# Shaping a nanobody against a bacterial tRNA methyltransferase

A serine at the end of a helix offers its backbone as a hydrogen-bond partner on our target, bacterial tRNA (cytidine(34)-2'-O)-methyltransferase. Hydrophobic side chains and several glutamates lie around it. All structures and binding outcomes here are computed, not measured.

Target sequence: MIHIILYEPEIPQNTGALIRLSANMGAHLHLIQPYAFDLSEKKVRRAGLDYAELANLKEHASLEACLETIKPNRVFALTTKTERYYTEPVFENGDAFLFGPETRGLPKDVIESVPEDQRLTIPMIPGGRSLNLANAVSVMAYEAWRQLGFDMNL

Starting nanobody: EVQLVESGGGLVQPGGSLRLSCAASGRTSSGLAMGWYRQAPGKGRELVAGIRLSSGITGYADSVKGRFTISRDNAKNTLYLQMNSLRPEDTAVYYCAFGLLLFPYSRRDNPAYWGQGTLVTVSS

Predicted structure:
């Protein structure tokens, strides 16, 4: 199955939407601290999520701690600073997809620690606004799952 | 961009020792791991040793455990490989590597950057 990694996410509504997405597709969702919002059961329920949807969620103190725990197959960085479209690679079980904070994107040095052929962008028509984080993750995650044949085994 | 420059290769007799160095420059502050790989003639690259940059935790291929030691000098941003009890099968081009995708952080050998390599020949 795939891993979704949110690097220092800023907007709790995006994270809430992605908790549900990850539960619905069986993806593993990882949050990299720091972030200012609270993921207590009470706060998650106010966002319309039930208790079971948290089963795929893990929080990590750092990107290093996350990667040491999950030992992914590969890490793909989602960024606007590349010309390689998100559909170009052939995805595999255990691949991880790394997304930056909503207002800042991934730090440049984090992007540069990922191989150039694993830096991906979601194309947009010229003049458009940047995609919302929840939308960008949904597009990426479902393309990866499509390539895996919508396999429902974890 | 990250640049990696290896040095210290050469010809050595079986049972001998050699120390490889890899000087790293550029944006290395966010990298999580460095490592040494080797490629013998007619073979693919294989992991030799890796080190986590934050903790210093190391890992080794079974074929080199107890003989090779990876280390680094954070102040000089330099990675070392001390190779003892060298054998003819250790003959290879040795490469320094850097990125997020090195063992132990990935199941694949997928570093973001490679050095140019340094040749080690173990022969009588």
């Amino acid at each position: 199955m795939i891993h979704i990694i949110l690097y220092e996410p800023e907007i709790p509504q995006n994270t809430g939407a992605l908790i549900r997405l990850s539960a619905n597709m069986g993806a593993h969702l990882h949050l990299i601290q720091p972030y200012a919002f609270d993921l207590s059961e009470k706060k998650v329920r106010r966002a319309g999520l039930d208790y079971a949807e948290l089963a795929n969620l893990k929080e990590h103190a750092s990107l290093e701690a996350c990667l040491e725990t999950i030992k992914p197959n590969r890490v793909f960085a989602l960024t606007t600073k590349t010309e390689r479209y998100y559909t170009e690679p052939v995805f595999e079980n255990g691949d991880a997809f790394l997304f930056g904070p909503e207002t800042r994107g991934l730090p440049k040095d984090v992007i540069e620690s990922v191989p150039e052929d694993q830096r991906l962008t979601i194309p947009m028509i010229p003049g458009g606004r940047s995609l919302n984080l929840a939308n960008a993750v949904s597009v990426m995650a479902y393309e990866a799952w499509r390539q895996l044949g919508f396999d429902m085994n974890l | 961009e990250v640049q990696l420059v290896e040095s210290g290769g050469g010809l050595v007799q079986p049972g001998g020792s050699l120390r490889l160095s890899c000087a790293a420059s550029g944006r290395t502050s966010s990298g999580l791991a460095m490592g040494w790989y080797r490629q013998a003639p007619g073979k693919g690259r294989e992991l030799v040793a890796g080190i986590r940059l934050s903790s210093g935790i190391t890992g080794y291929a079974d074929s080199v455990k107890g003989r090779f030691t990876i280390s680094r000098d954070n102040a000089k941003n330099t990675l070392y490989l001390q190779m003892n009890s060298l054998r003819p099968e250790d003959t290879a081009v040795y490469y320094c590597a850097f990125g997020l995708l090195l063992f132990p952080y990935s199941r694949r050998d997928n570093p973001a950057y490679w050095g140019q390599g340094t040749l080690v020949t173990v022969s009588s």

Numbering runs sequentially along each chain, without an antibody scheme, and every substitution is in the binder. The serine is target Ser113, which pairs backbone to backbone with Leu100 in the binder's third binding loop, CDR3.

## Trial 1

Carrying alanine in place of Gly31, aspartate in place of Arg108 and glutamine in place of Asn110, the binder is predicted to attach far less firmly than the starting design. No reliable complex emerges. Arg108 originally forms a salt bridge with target Glu92, which aspartate would probably repel, while Asn110 hydrogen-bonds to target Gln118.

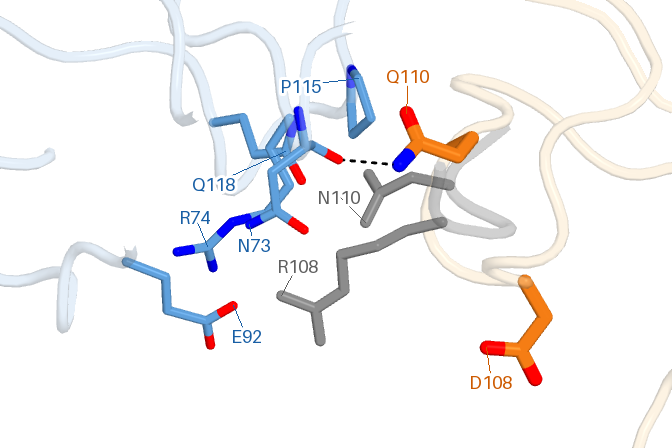
Gln110 and Asp108 (orange) replace the old side chains (gray) near target Arg74, Glu92 and Gln118 (blue). These views use one predicted model apiece and draw its polar contacts as dashes; the discussion ignores those that don't recur across predictions.

## Trial 2

The modeled complex suggests that tyrosines in place of Phe103 and Arg108, with alanine in place of Pro111, tighten binding greatly. Tyr108 still lies against target Asn73 and Arg74 and hydrogen-bonds to Glu92, plausibly relieving repulsion between two arginines. Binder Arg107 takes over the salt bridge to target Glu92, and binder Asn110 gains a hydrogen bond to the target's Asn73 backbone. Tyr103 and Ala111 only graze the target. All three substitutions are carried forward.

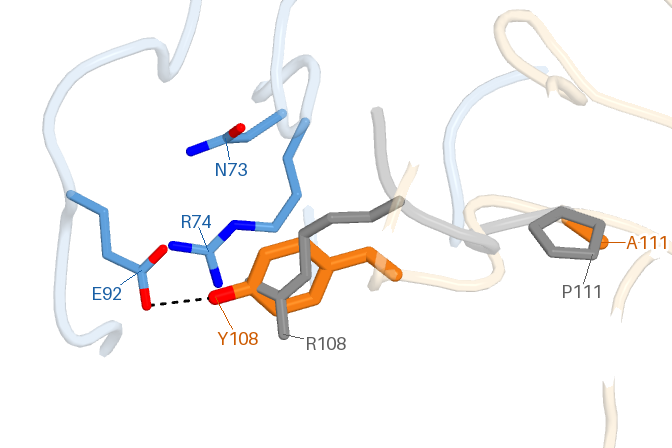
Tyr108 and Ala111 are shown with target Asn73, Arg74 and Glu92.

## Trial 3

Here valine in place of Arg52, threonine in place of Arg107 and glutamine in place of Tyr113 lower predicted binding relative to the best design so far. Salt bridges to target Glu68 and Glu92 disappear with the arginines, apparently outweighing a hydrogen bond from Gln113 to the target's Glu112 backbone.

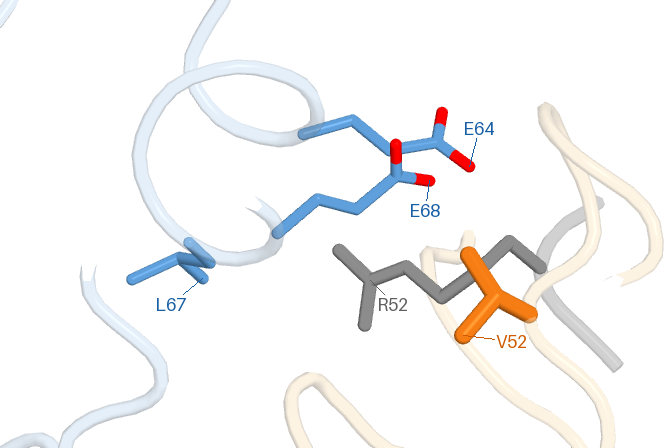
Valine replaces Arg52 near target Glu64, Leu67 and Glu68.

## Trial 4

With phenylalanine in place of Leu32 and tryptophan in place of Tyr113, the binder's predicted hold tightens. In CDR1, leucine rests only on target Ser113, whereas the larger ring also covers Asp109 and Val110. Trp113 turns a glancing contact with target Glu112 into a hydrogen bond to its backbone. Either could explain the gain, and both are kept.

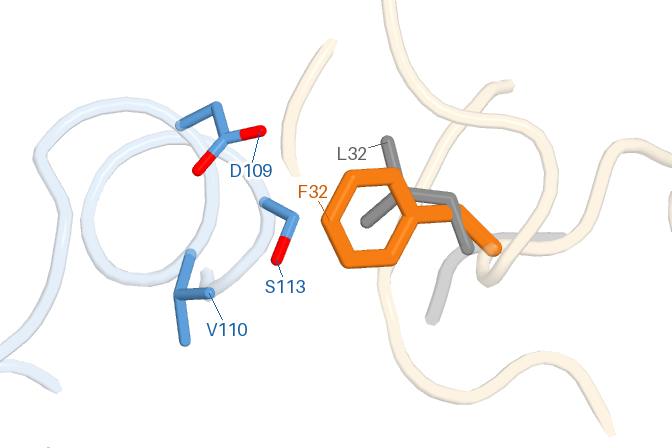
Phenylalanine replaces Leu32 near target Asp109, Val110 and Ser113.

## Trial 5

Carrying phenylalanine in place of Tyr103, glycine in place of Tyr108 and proline in place of Ala111, the binder is expected to attach far less firmly. Glycine gives up the ring's packing and its hydrogen bond to target Glu92. Position 103, which by now meets target Lys71 and hydrogen-bonds to the Leu67 backbone, loses both contacts.

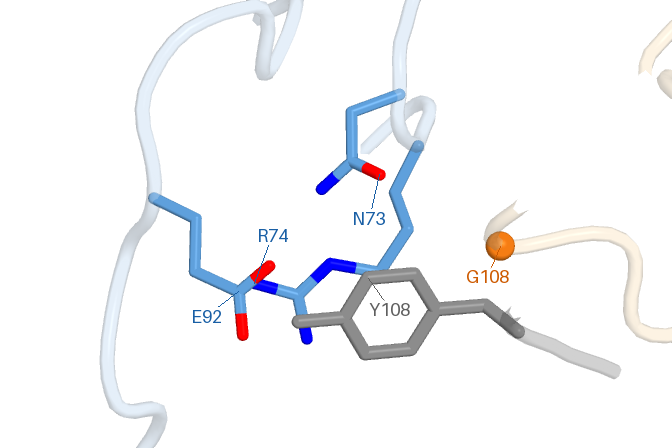
Glycine replaces Tyr108 near target Asn73, Arg74 and Glu92.

## Trial 6

Modeling suggests that aspartate in place of Tyr108 and isoleucine in place of Ala112 loosen binding sharply, leaving no dependable pose. Aspartate would again face target Glu92, and isoleucine may crowd the spot where alanine sits against target Ser113 and Val114.

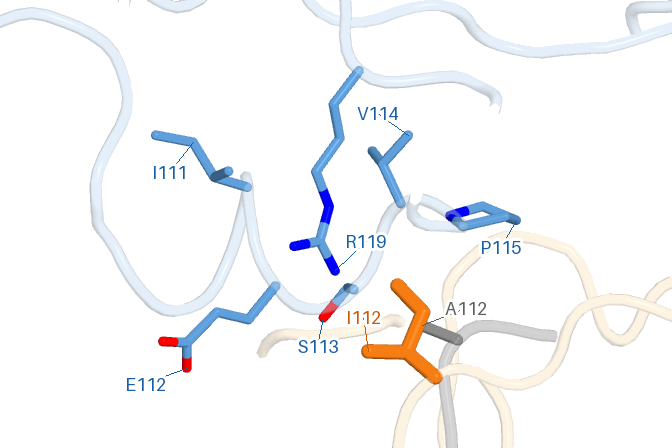
Isoleucine replaces Ala112 near target Ser113, Val114 and Pro115.

## Trial 7

Here asparagine in place of Ser55 and glycine in place of Asn110 lower computed binding greatly. Position 55 merely brushes target Glu64 either way, so the likelier cause is losing Asn110's hydrogen bonds to target Asn73 and Gln118.

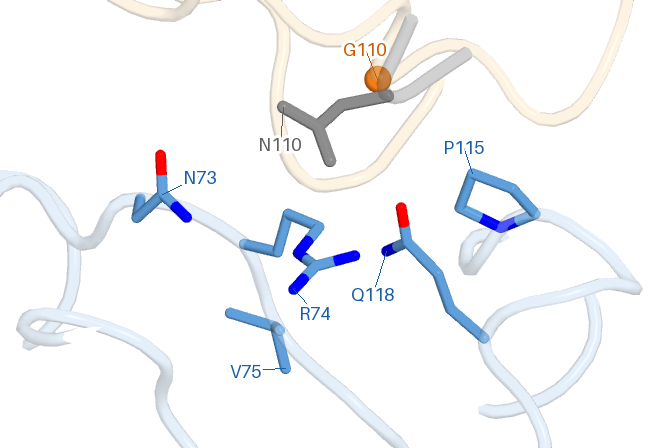
Glycine replaces Asn110 near target Asn73, Arg74 and Gln118.

## Trial 8

With serine in place of Arg52 and isoleucine in place of Phe98, the predicted hold is essentially unchanged. Serine hydrogen-bonds to target Glu64 and Glu68, perhaps compensating for the lost salt bridge, and position 98 has little contact to lose. Neither substitution is kept.

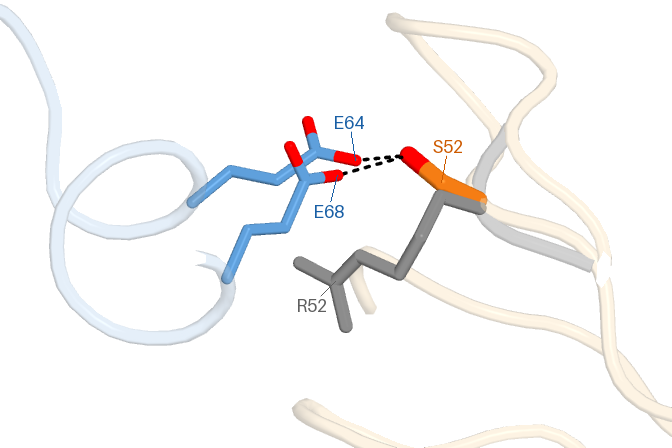
Serine replaces Arg52 near target Glu64 and Glu68.

## Trial 9

Carrying histidine in place of Gly99, glutamine in place of Leu100 and aspartate in place of Tyr108, the binder is predicted to attach far less firmly. Its placement becomes uncertain. Leu100 normally nestles among target Leu63, Leu67, Val75 and Val114, a hydrophobic patch probably unsuited to a polar amide, although the other substitutions may also hurt.

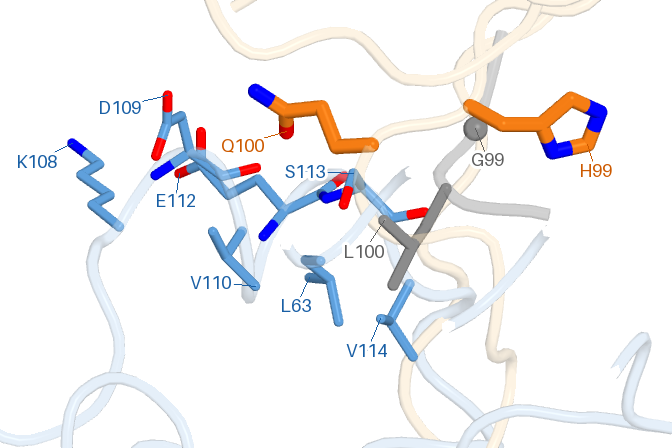
Gln100 and His99 are laid onto the earlier pose near target Leu63, Ser113 and Val114.

## Trial 10

Modeling suggests that arginine in place of Ser55, histidine in place of Ile57 and glutamate in place of Asn110 loosen binding severely. No convincing complex remains. The first two positions start with little contact, whereas Asn110 donates a hydrogen bond to the target's Asn73 backbone, which charged glutamate cannot do.

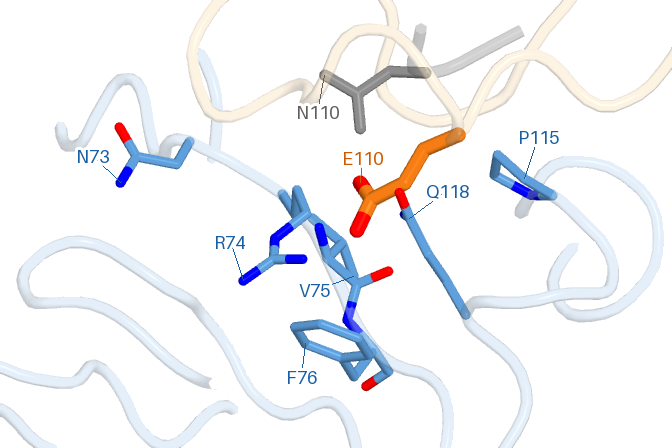
Glu110 is laid onto the earlier pose near target Asn73 and Gln118.

## Trial 11

Here lysine in place of Arg52 and isoleucine in place of Ala112 lower predicted binding steeply. Lysine preserves the salt bridge to target Glu68, and isoleucine adds contact with target Pro115, but binder Trp113 loses its hydrogen bond. Extra bulk may shift the loop, though the contacts hardly explain so large a drop.

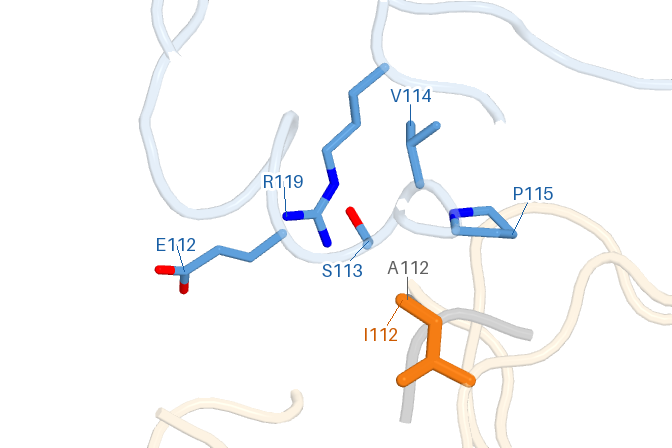
Isoleucine replaces Ala112 near target Glu112, Ser113 and Pro115.

## Trial 12

With glutamine in place of Leu101 and phenylalanine in place of Asn110, the modeled hold loosens greatly, and the binder finds no reliable position. Glutamine may weaken leucine's packing against target Pro72 and Arg74, while phenylalanine cannot reproduce asparagine's hydrogen bonds.

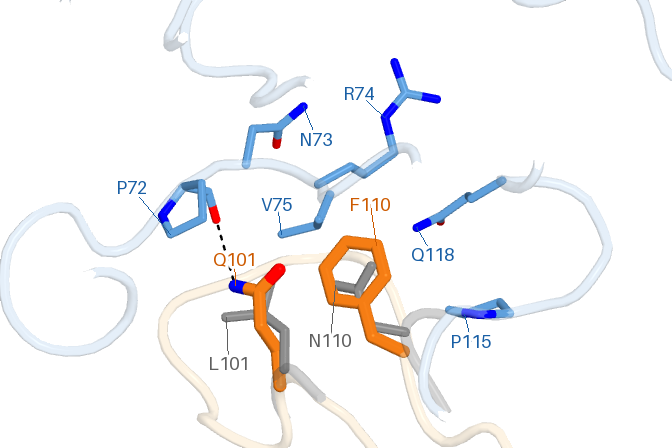
Phe110 and Gln101 are shown with target Pro72, Arg74 and Gln118.

## Trial 13

Carrying asparagines in place of Gly99 and Leu101 and threonine in place of Tyr108, the binder is expected to attach far less firmly. Without a trustworthy pose, we can only infer that these small polar side chains fail to replace the packing along target Pro72, Asn73 and Arg74.

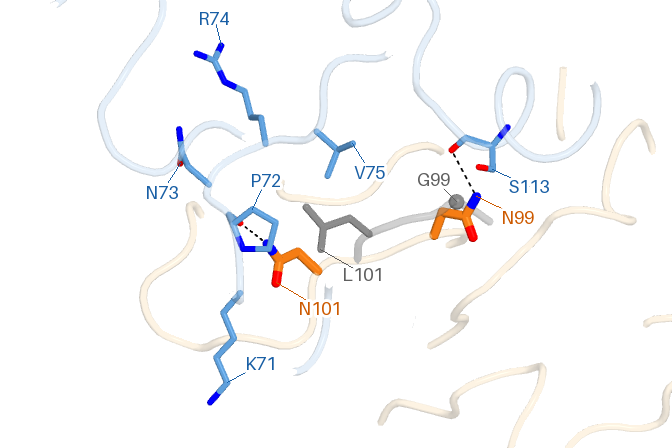
Asn101 and Asn99 are shown with target Pro72, Arg74 and Ser113.

## Trial 14

Modeling suggests that glutamate in place of Arg52, with isoleucines in place of Tyr103 and Asn110, loosens binding drastically. The pose is unresolved, but glutamate would bring like charge toward target Glu68, and neither isoleucine side chain can hydrogen-bond to the target's backbone.

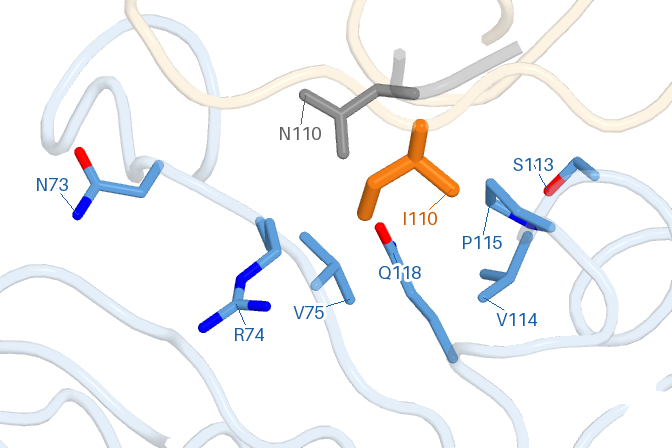
Ile110 is laid onto the earlier pose near target Asn73 and Gln118.

## Trial 15

Here leucine in place of Tyr108 and tryptophan in place of Asn110 lower computed binding greatly. Leucine makes no lasting contact, and tryptophan only skims the surface. The hydrogen bonds from these positions to target Asn73, Glu92 and Gln118 vanish, suggesting that hydrophobic bulk cannot stand in for them.

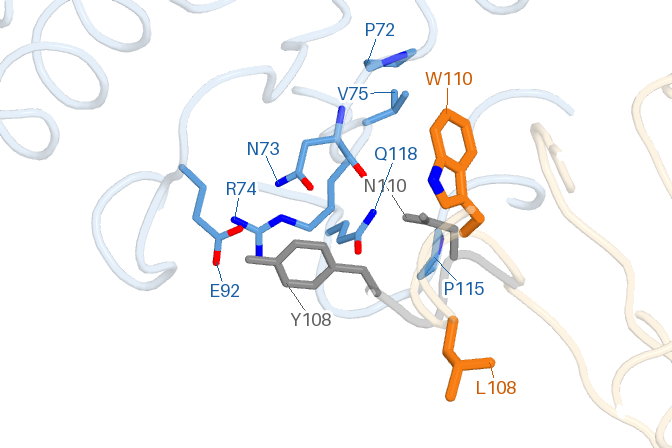
Trp110 and Leu108 are shown with target Asn73, Glu92 and Gln118.

## Trial 16

With glycine in place of Leu100 and histidine in place of Tyr108, the predicted hold loosens sharply, and no credible complex forms. Glycine would leave the hydrophobic patch uncovered, and histidine may be too short to reach target Glu92.

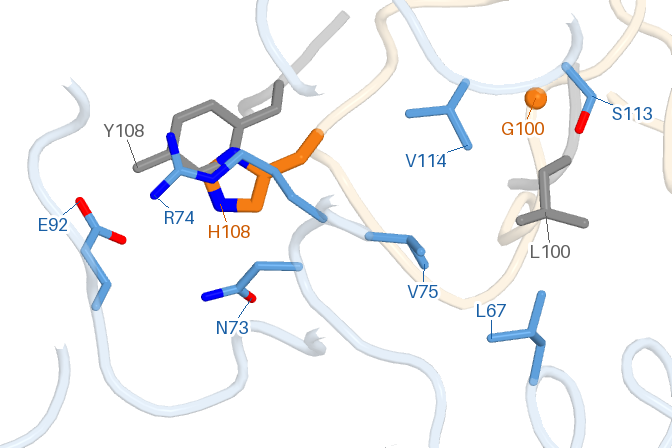
Gly100 and His108 are laid onto the earlier pose near target Leu67, Val75 and Glu92.

## Trial 17

Carrying phenylalanine in place of Leu101 and glycine in place of Tyr105, the binder is predicted to attach more firmly. Position 101 keeps target Pro72 and trades Arg74 for Leu67 and Lys71, whose hydrocarbon portions plausibly suit a ring. The gain comes despite binder Tyr103 losing its hydrogen bond. Position 105 has no stable contact on either side of this change, though glycine could alter the loop's shape. Both substitutions are kept.

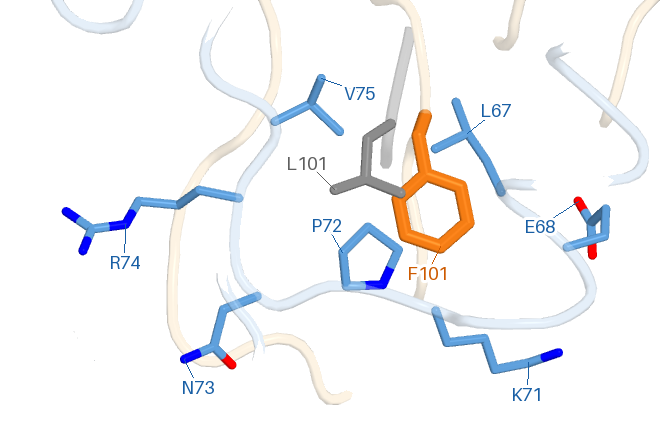
Phenylalanine replaces Leu101 near target Leu67, Lys71 and Pro72.

## What the target wants

The best design overall comes from trial 17 and is predicted to bind far better than the start. It carries Phe32, Phe101, Tyr103, Gly105, Tyr108, Ala111 and Trp113.

Final nanobody: EVQLVESGGGLVQPGGSLRLSCAASGRTSSGFAMGWYRQAPGKGRELVAGIRLSSGITGYADSVKGRFTISRDNAKNTLYLQMNSLRPEDTAVYYCAFGLFLYPGSRYDNAAWWGQGTLVTVSS

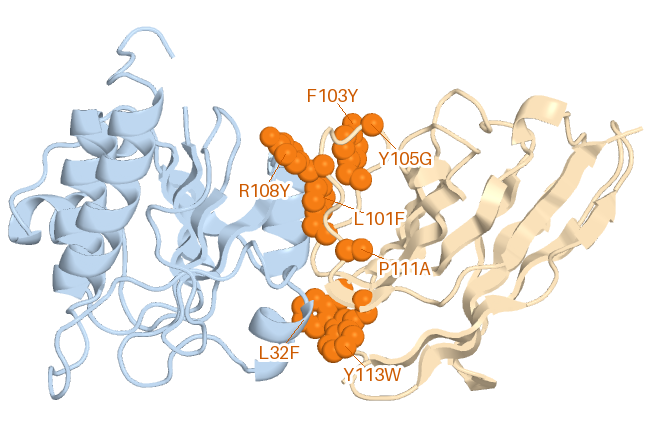
The final complex shows the target in pale blue and the binder in pale orange, with side chains that differ from the start as orange spheres.

The predictions favor a hydrophobic center, with binder Leu100 covering target Leu63, Leu67, Val75 and Val114 while pairing with the Ser113 backbone. Aromatic side chains at binder positions 32, 101, 103 and 113 extend the contact. Alongside, they favor specific polar partners: binder Tyr108 and Arg107 for target Glu92, and binder Asn110 for target Asn73 and Gln118. Binder position 52 appears to accept either arginine or serine opposite target Glu64 and Glu68.

The predictions disfavor acidic residues at binder positions 52, 108 and 110, polar residues at 100 and 101, glycine at 100, extra bulk at 112, and every tested replacement of Tyr108 or Asn110. Because the substitutions come in groups, each single-position preference remains an inference.